A methionine lies among acidic side chains on the ferredoxin subunit of naphthalene 1,2-dioxygenase from Hyphomicrobiales, the target of this nanobody. With a leucine and an isoleucine, it forms a hydrophobic patch on the strands of the site.

Target: MADWVEACAVDDVEEEDVIRFDHGGRTFAVYRSPDDEFFATDGFCTHEKAHLADGLVMDDIIECPKHNGRFNYKTGQAKGAPVCVNLVTYPVKVAAGKVLIQIG

Starting nanobody: QVQLVESGGGLVQPGGSLRLSCAASGFTLGNLYNYWVRQAPGKGPEWLSHMYRNSSRKKYTDSVKGRFTISRDNAKNTLYLQMNSLKPDDTAVYYCVAFDVDSDDTKYWGQGTQVTVSS

Folding the sequences together gives this model.
Amino acid sequence: MADWVEACAVDDVEEEDVIRFDHGGRTFAVYRSPDDEFFATDGFCTHEKAHLADGLVMDDIIECPKHNGRFNYKTGQAKGAPVCVNLVTYPVKVAAGKVLIQIG
Amino acid sequence: QVQLVESGGGLVQPGGSLRLSCAASGFTLGNLYNYWVRQAPGKGPEWLSHMYRNSSRKKYTDSVKGRFTISRDNAKNTLYLQMNSLKPDDTAVYYCVAFDVDSDDTKYWGQGTQVTVSS
């Protein structure tokens, strides 16, 4: 069975911004790029338990609210110290004005 | 040479106000992402407020929303942070940062300006 879960409406995420999504005891970050595409990662920064939805989206970069760790939210790539472990990313699709994330 | 120079810090009583300035030279501030970061003693840096590149769009962290206002004067190539209703917890060194995603994600930092909120 496909594990597509509705995370939010498209309009719940502002352009070049991020929101928190909690599901099944897990937490995620949902991003809207400057090009109006959607992405999803684990919610917590891999360096500290800071939630990435509280961070800054700048182009394809998410900067963690603690210690200024940076990741590419499209690929999960850690962009250097203090972070060195990549984020887990999840497939995303948009259907009928909703953002869906494949968790399983 | 690329340079950011902060000014306007100082000692202020709780409930007081300060305006920080960040003068940029060697690049056009509005073409980059601009933001303010603070670092309290023994803590990591914490972003506070930013302005998007090529835009007047702004964002604030929850702890300063409603108290701090970011602005940019493109003609003076200067970023500002108006800080109102200051609290002892706001005591920190405040840095101006410009972020250039087009130059291999280069960050430019100022030297910092000390803000101390104490009775």
């Amino acid at each position: 069975m496909a594990d597509w879960v509705e995370a939010c409406a498209v309009d719940d995420v502002e352009e070049e911004d991020v929101i928190r999504f909690d599901h099944g005891g897990r937490t995620f970050a949902v991003y809207r790029s400057p090009d109006d595409e959607f992405f999803a990662t684990d919610g917590f920064c891999t360096h500290e338990k800071a939630h990435l939805a509280d961070g800054l989206v700048m182009d394809d970069i998410i900067e963690c609210p603690k210690h200024n760790g940076r990741f590419n939210y499209k690929t999960g790539q850690a962009k250097g110290a203090p972070v060195c472990v990549n984020l887990v990313t999840y497939p995303v699709k948009v259907a009928a004005g909703k953002v869906l994330i494949q968790i399983g | 040479q690329v340079q950011l120079v902060e000014s306007g810090g100082g000692l202020v009583q709780p409930g007081g106000s300060l305006r920080l300035s960040c003068a940029a030279s060697g690049f056009t501030l509005g073409n980059l992402y601009n933001y303010w970061v603070r670092q309290a003693p023994g803590k990591g840096p914490e972003w506070l407020s930013h302005m998007y590149r090529n835009s007047s769009r702004k964002k604030y962290t929850d702890s300063v929303k409603g108290r701090f206002t970011i602005s940019r004067d493109n003609a003076k190539n200067t970023l500002y942070l108006q800080m109102n209703s200051l609290k002892p917890d706001d005591t920190a060194v405040y840095y101006c940062v410009a972020f250039d995603v087009d130059s291999d994600d280069t960050k430019y930092w100022g030297q910092g300006t000390q803000v101390t909120v104490s009775s």

Nothing here is measured in a laboratory: every structure and outcome is computed. Numbering runs sequentially along each chain, without an antibody scheme. Edits are always to the binder, and each variant is compared with the parent, the best design so far.

## Variant 1

How does predicted affinity change with Y52H and R57Y, both in CDR2?

Prediction: It falls. H52 keeps the tyrosine's contacts with target E16 and adds a side-chain hydrogen bond. Y57 trades a bond to the target's E15 backbone for contacts with E14 and D17. Removing a positive charge beside this acidic stretch may be costly, and binder Y35 and F99 also lose hydrophobic contacts.

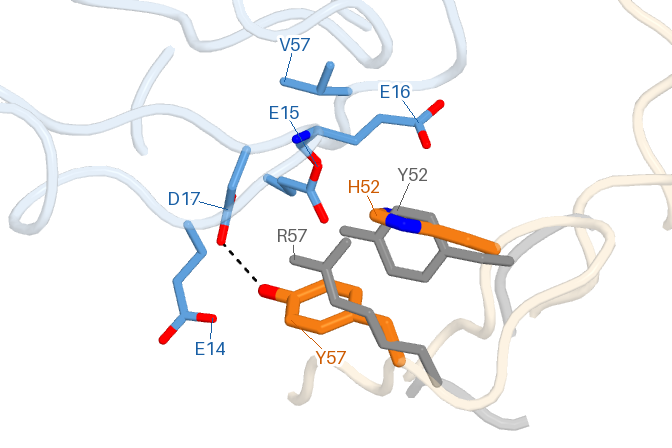
Y52H and R57Y near target E14 to D17, with old side chains gray, new ones orange and target residues blue. Only one of the repeated predictions is pictured each time, with dashes for its possible hydrogen bonds; the text counts only contacts that most of the models share.

## Variant 2

Is modelled binding tighter, looser or the same with Y52N in CDR2 and D105L in CDR3?

Prediction: Looser. N52 hydrogen-bonds to target E16 but lacks the ring that lay against it. L105 gives up a salt bridge to target K79 while resting against I61, R70 and K79. Binder Y35 also loses its bond to target E63, so the cause is hard to place.

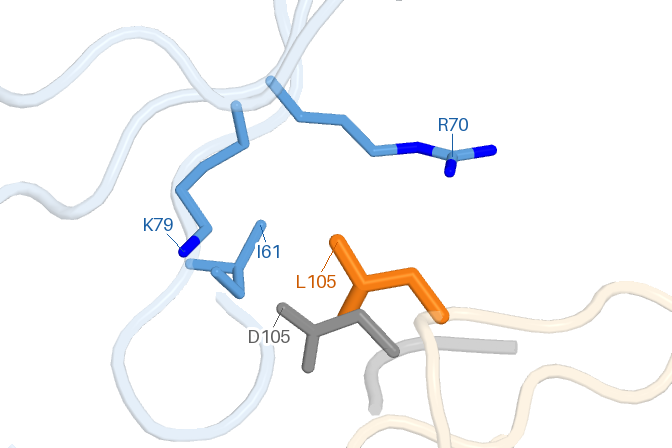
D105L beside target I61, R70 and K79.

## Variant 3

Could Y33W in CDR1, with H50K, R53K and R57L in CDR2, cost the binder some predicted grip?

Prediction: Yes, a great deal. The complex cannot be modelled reliably. In the parent, Y33 spans target E16, M58 and the D59 backbone, H50 touches L56, R53 pairs with D59, and R57 bonds to the E15 backbone. Any of these could be the sensitive spot.

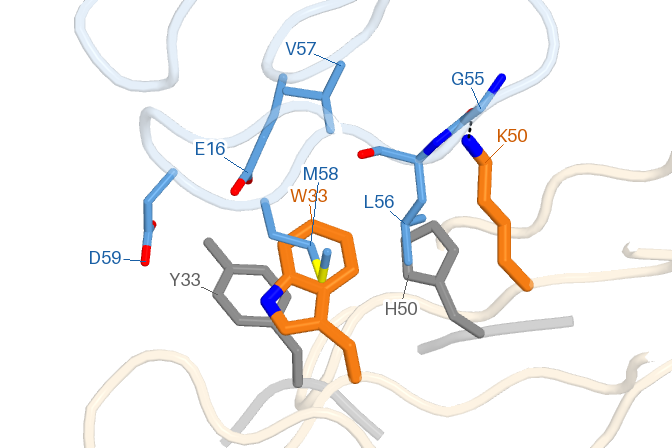
Y33W and H50K near target E16, L56, M58 and D59.

## Variant 4

Does expected binding get worse or better with Y35W in CDR1 and D105G in CDR3?

Prediction: Worse, most likely. W35 still covers target L56 and M58 but lacks the tyrosine's hydrogen bond to E63. G105 bonds to target R70 through its backbone, with no side chain for I61 or K79. Losing these polar and hydrophobic contacts may outweigh that gain.

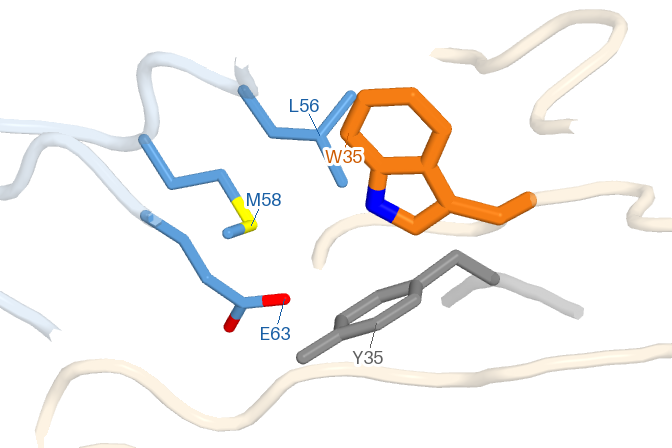
Y35W beside target L56, M58 and E63.

## Variant 5

What do Y33K and Y35F, both in CDR1, do to predicted affinity?

Prediction: It falls sharply. No trustworthy docking emerges. Phenylalanine lacks the hydroxyl that Y35 offers target E63. Lysine might seem to suit target E16, but a flexible chain is probably a poor substitute for a ring lying against both E16 and M58.

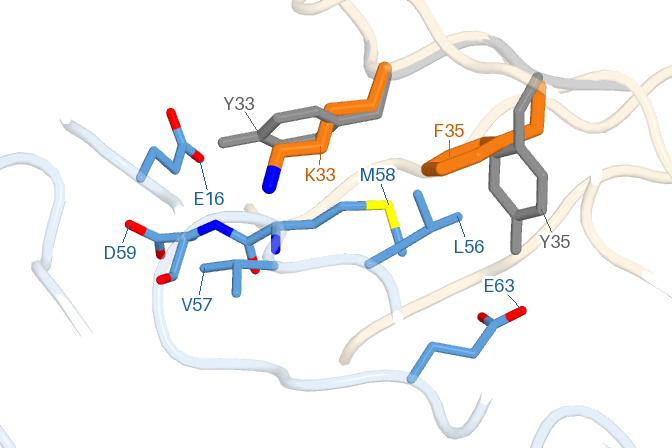
Y33K and Y35F laid onto the parent's pose, near target E16, M58 and E63.

## Variant 6

What is the computed verdict on Y33F in CDR1 with K59Y in CDR2: tighter, looser or the same?

Prediction: Much looser. The binder's placement becomes uncertain. F33 retains the ring but not the hydroxyl, removing a means of hydrogen-bonding to target E16 and the D59 backbone. Binder Y59 cannot make the lysine's salt bridge to target D17. Either loss could be responsible.

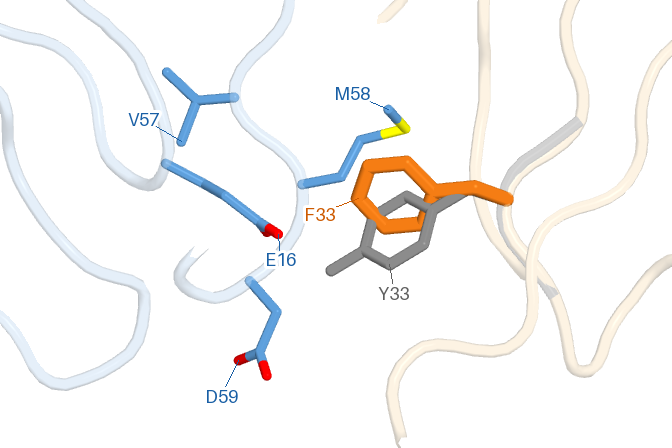
Y33F laid onto the parent's pose, near target E16, M58 and D59.

## Variant 7

Could Y52V in CDR2 and V101I in CDR3 weaken the modelled grip?

Prediction: Yes, it loosens. There is no dependable structure to inspect. Valine is short and cannot donate the hydrogen bond that Y52 makes to the target's E16 backbone. Isoleucine adds bulk where V101 already meets target D59, though crowding is only a guess.

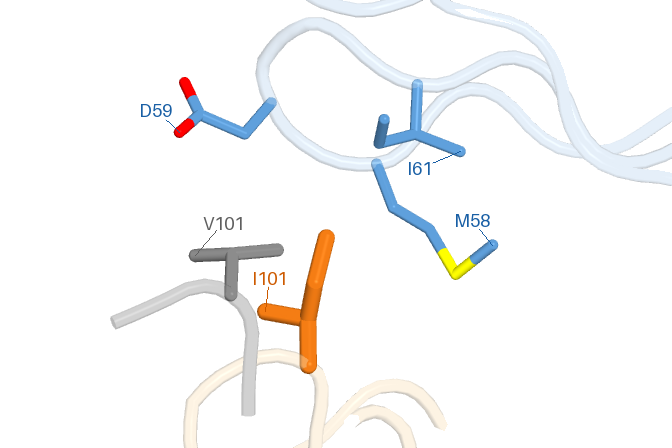
V101I near target M58, D59 and I61.

## Variant 8

Is predicted binding worse or better with Y33I in CDR1, R57K in CDR2, and F99M and D105S in CDR3?

Prediction: Far worse, most likely. The binding arrangement is unresolved. I33 has neither ring nor hydroxyl for target E16, M99 replaces a ring lying on target M58 and I61, and S105 lacks the charge that paired with target K79. K57 stays positive, but its own effect is hidden.

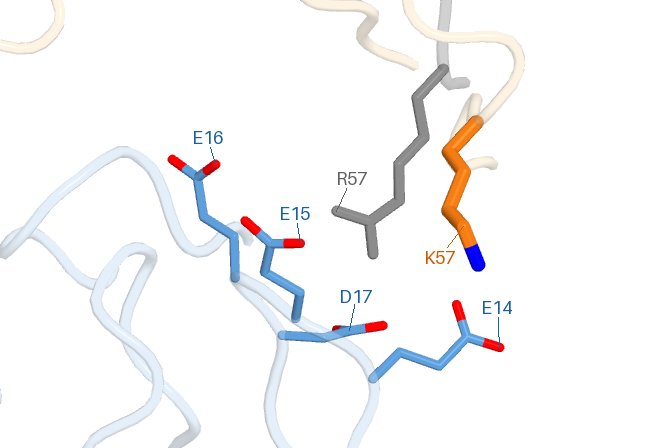
R57K laid onto the parent's pose, near target E14 to D17.

## Variant 9

How does predicted affinity respond to Y33R and Y35G in CDR1, with Y52K and R57K in CDR2?

Prediction: It falls steeply. The model settles on no convincing complex. The edits strip away the tyrosines that cover target E16, L56 and M58. Extra positive charge, even facing an acidic surface, apparently cannot replace them.

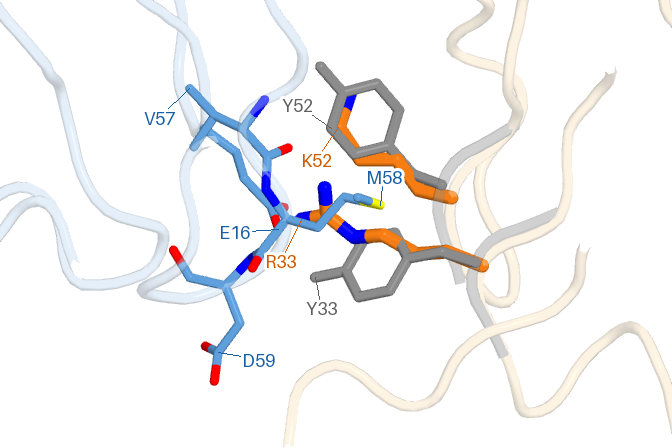
Y33R and Y52K laid onto the parent's pose, near target E16, M58 and D59.

## Variant 10

Do Y35A in CDR1 and K107Y in CDR3 leave modelled binding tighter, looser or the same?

Prediction: Much looser. The docking is too uncertain to read. In the parent, Y35 hydrogen-bonds to target E63 and K107 forms a salt bridge with it. Removing both plausibly leaves that carboxylate without a partner, and alanine offers target L56 and M58 little surface.

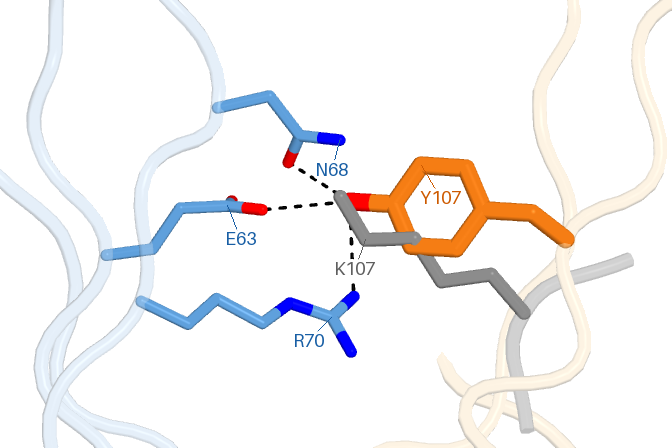
K107Y near target E63, N68 and R70.

## Variant 11

Might Y35I in CDR1 and Y52R in CDR2 cost some of the expected grip?

Prediction: Yes, the grip loosens. R52 preserves the old contacts with target E16 and adds a salt bridge. I35 still touches target L56 and M58 but cannot bond to E63. As with W35, hydrophobic contact alone seems insufficient here, although neither edit is tested singly.

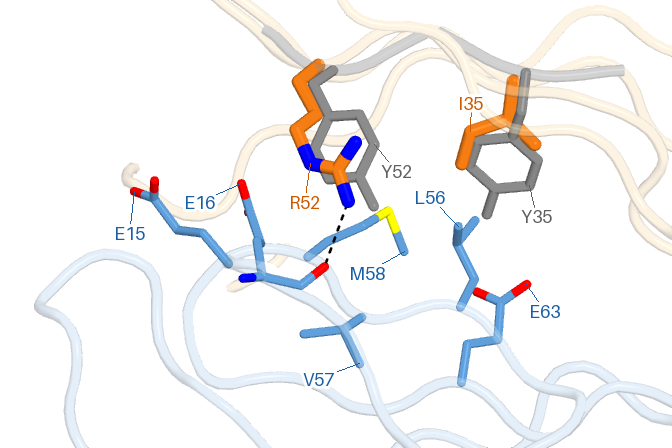
Y52R and Y35I near target E16, L56, M58 and E63.

## Variant 12

Does computed binding get worse or better with H50R, Y52F and R53D in CDR2, plus F99W in CDR3?

Prediction: Worse, most likely. No reliable arrangement is found. D53 puts a negative charge where arginine paired with target D59, which should repel. F52 loses the hydroxyl available to target E16, while R50 and W99 add bulk at target L56 and M58. Their effects cannot be separated.

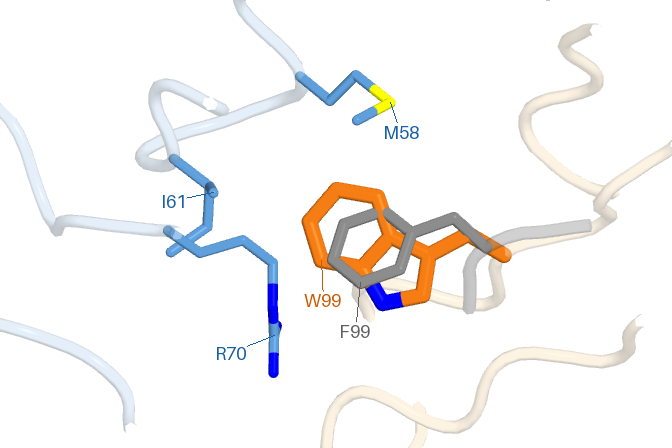
F99W near target M58, I61 and R70.

## Variant 13

What change in predicted affinity follows Y33R in CDR1 and R57K in CDR2?

Prediction: It falls. The binder sits differently. R33 bonds to the target backbone at E15 and E16, abandoning M58 and D59, and K57 only grazes target D12. Binder Y35 loses target M58 and E63. New contacts from framework residues E46 and W47 apparently do not compensate.

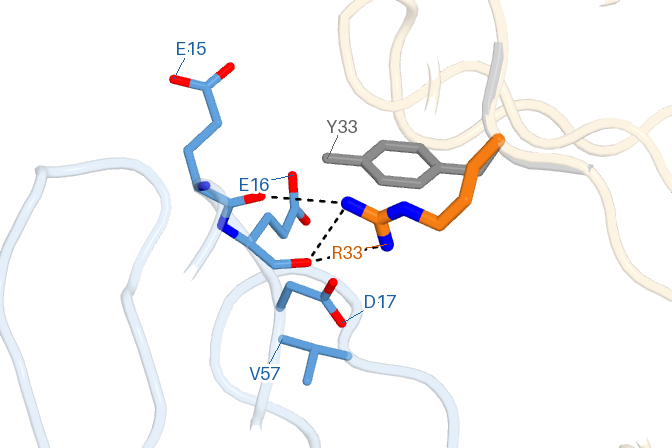
Y33R near target E15, E16 and D17, with the old binder laid onto the new pose.

## Variant 14

Tighter, looser or the same: what is expected of Y52V and R57L in CDR2, with V101P and K107R in CDR3?

Prediction: Much looser. The complex is left undefined. V52 and L57 cannot donate side-chain hydrogen bonds to the target backbone at E16 and E15. Proline may reshape CDR3 beside target D59, and R107 keeps a positive charge where the parent's lysine sits near target R70.

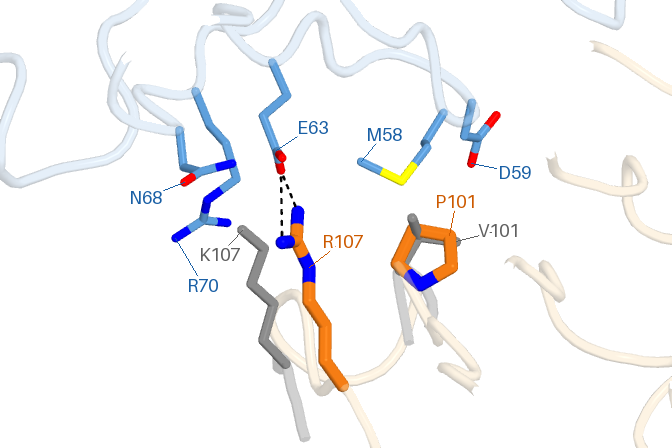
K107R and V101P near target D59, E63 and R70.

## Variant 15

Could Y35R in CDR1 and K107D in CDR3 reduce the predicted grip?

Prediction: No, the grip tightens, and this variant becomes the parent. R35 gives up target L56 and M58 but takes over the salt bridge to E63. D107 makes no lasting contact, yet removes a positive charge from beside target R70. The binder resettles, bringing H50 against target M58 and K59 against target L56, while W47 and F99 lose some contacts. The edits may work together, one serving E63 and the other easing repulsion.

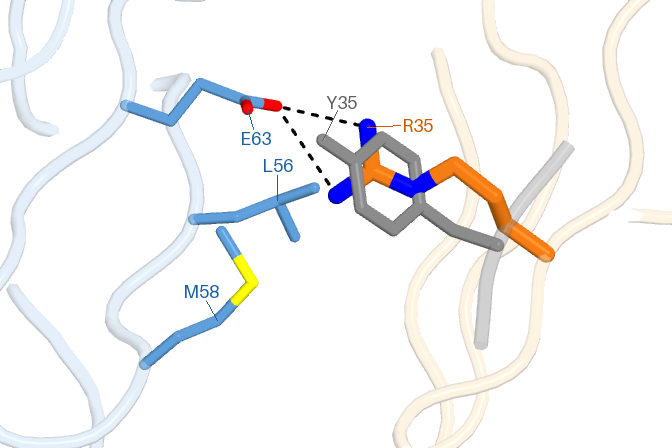
Y35R beside target L56, M58 and E63.

## Variant 16

Is modelled binding worse or better with Y52I and R57A, both in CDR2?

Prediction: Far worse, most likely. The binder finds no well-supported position. In this parent, R57 pairs with target D17 as well as bonding to the E15 backbone, and Y52 holds target E16. Nonpolar replacements probably leave this acidic stretch poorly matched.

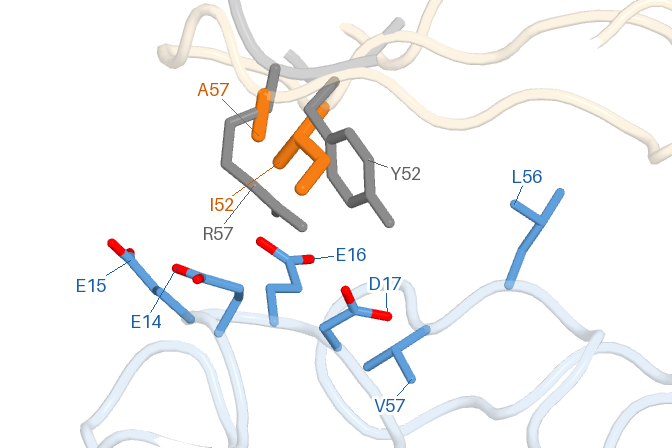
Y52I and R57A near target E14 to D17.

## Variant 17

Which way does predicted affinity move with R57K in CDR2 and F99I in CDR3?

Prediction: It rises, and both edits carry forward. K57 trades the salt bridge to target D17 for a bond to the E16 backbone, keeping the bond to E15. I99 touches target M58 as phenylalanine did. Binder Y52 loses its backbone bond, but D107 now pairs with target R70 and binder D100 no longer sits near target D59. Better charge matching may explain the gain. Earlier variants carrying R57K all replaced Y33 too, which may have masked its effect.

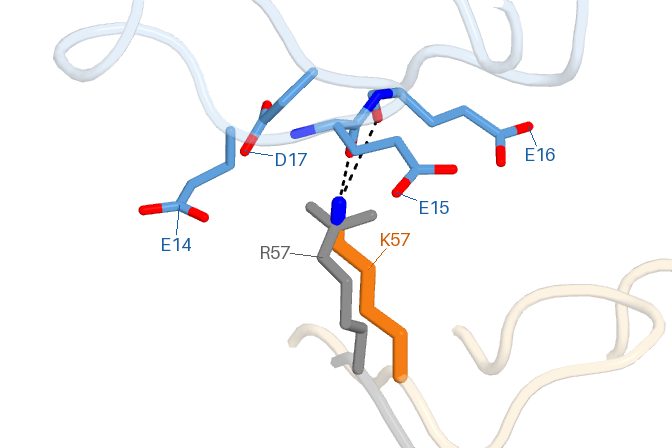
R57K beside target E14 to D17.

## Variant 18

Is computed binding tighter, looser or the same with G30N in CDR1, Y52H and S56D in CDR2, and D105L in CDR3?

Prediction: Tighter, and all the edits are kept. H52 adds a hydrogen bond to target E16. D105 has no steady partner in this parent, so L105 gains target I61, R70 and K79 without sacrificing a salt bridge. Binder K57 switches from backbone bonds to salt bridges with target E14 and D17. Positions 30 and 56 make no stable contact before or after. Y52H and D105L each appeared in a losing variant, so their value seems to depend on the surrounding residues.

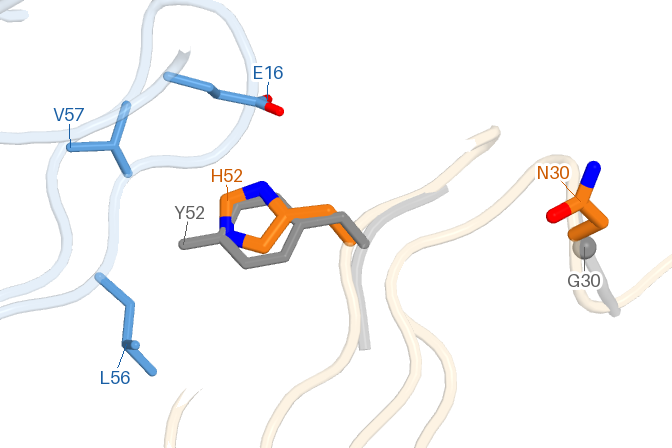
Y52H and G30N, with target E16, L56 and V57.

## The resulting design

Variant 18 is the best overall, with a confidently modelled interface and far better predicted binding than the starting nanobody.

Final sequence: QVQLVESGGGLVQPGGSLRLSCAASGFTLNNLYNRWVRQAPGKGPEWLSHMHRNSDKKKYTDSVKGRFTISRDNAKNTLYLQMNSLKPDDTAVYYCVAIDVDSDLTDYWGQGTQVTVSS

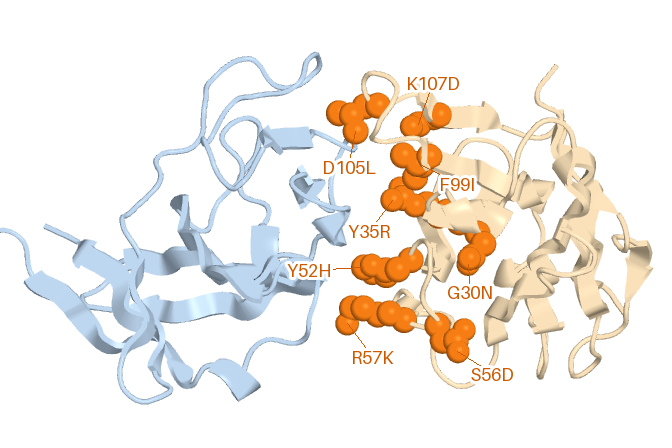
The final complex, with the target pale blue, the binder pale orange and side chains that differ from the start as orange spheres.

## What the target wants

The predictions favor tyrosine at binder position 33, where it spans target E16, M58 and the D59 backbone. Every variant replacing it fares worse, though each carries other edits too.

For the target's acidic residues, they favor positive or hydrogen-bonding partners on the binder: R35 for E63, H52 for E16, R53 for D59, K57 for E14 and D17, and K59 for D17. The target's hydrophobic patch is covered by binder W47 and H50 at L56, H50 and I99 at M58, and L105 at I61. Target R70 is matched by an acid, binder D107, with R35 supplying the positive charge for E63.

The predictions argue against nonpolar side chains at binder positions 35, 52 and 57, an acid at 53, and positive charge added at the expense of Y33. Because edits always come in groups, these preferences describe combinations more securely than any single residue.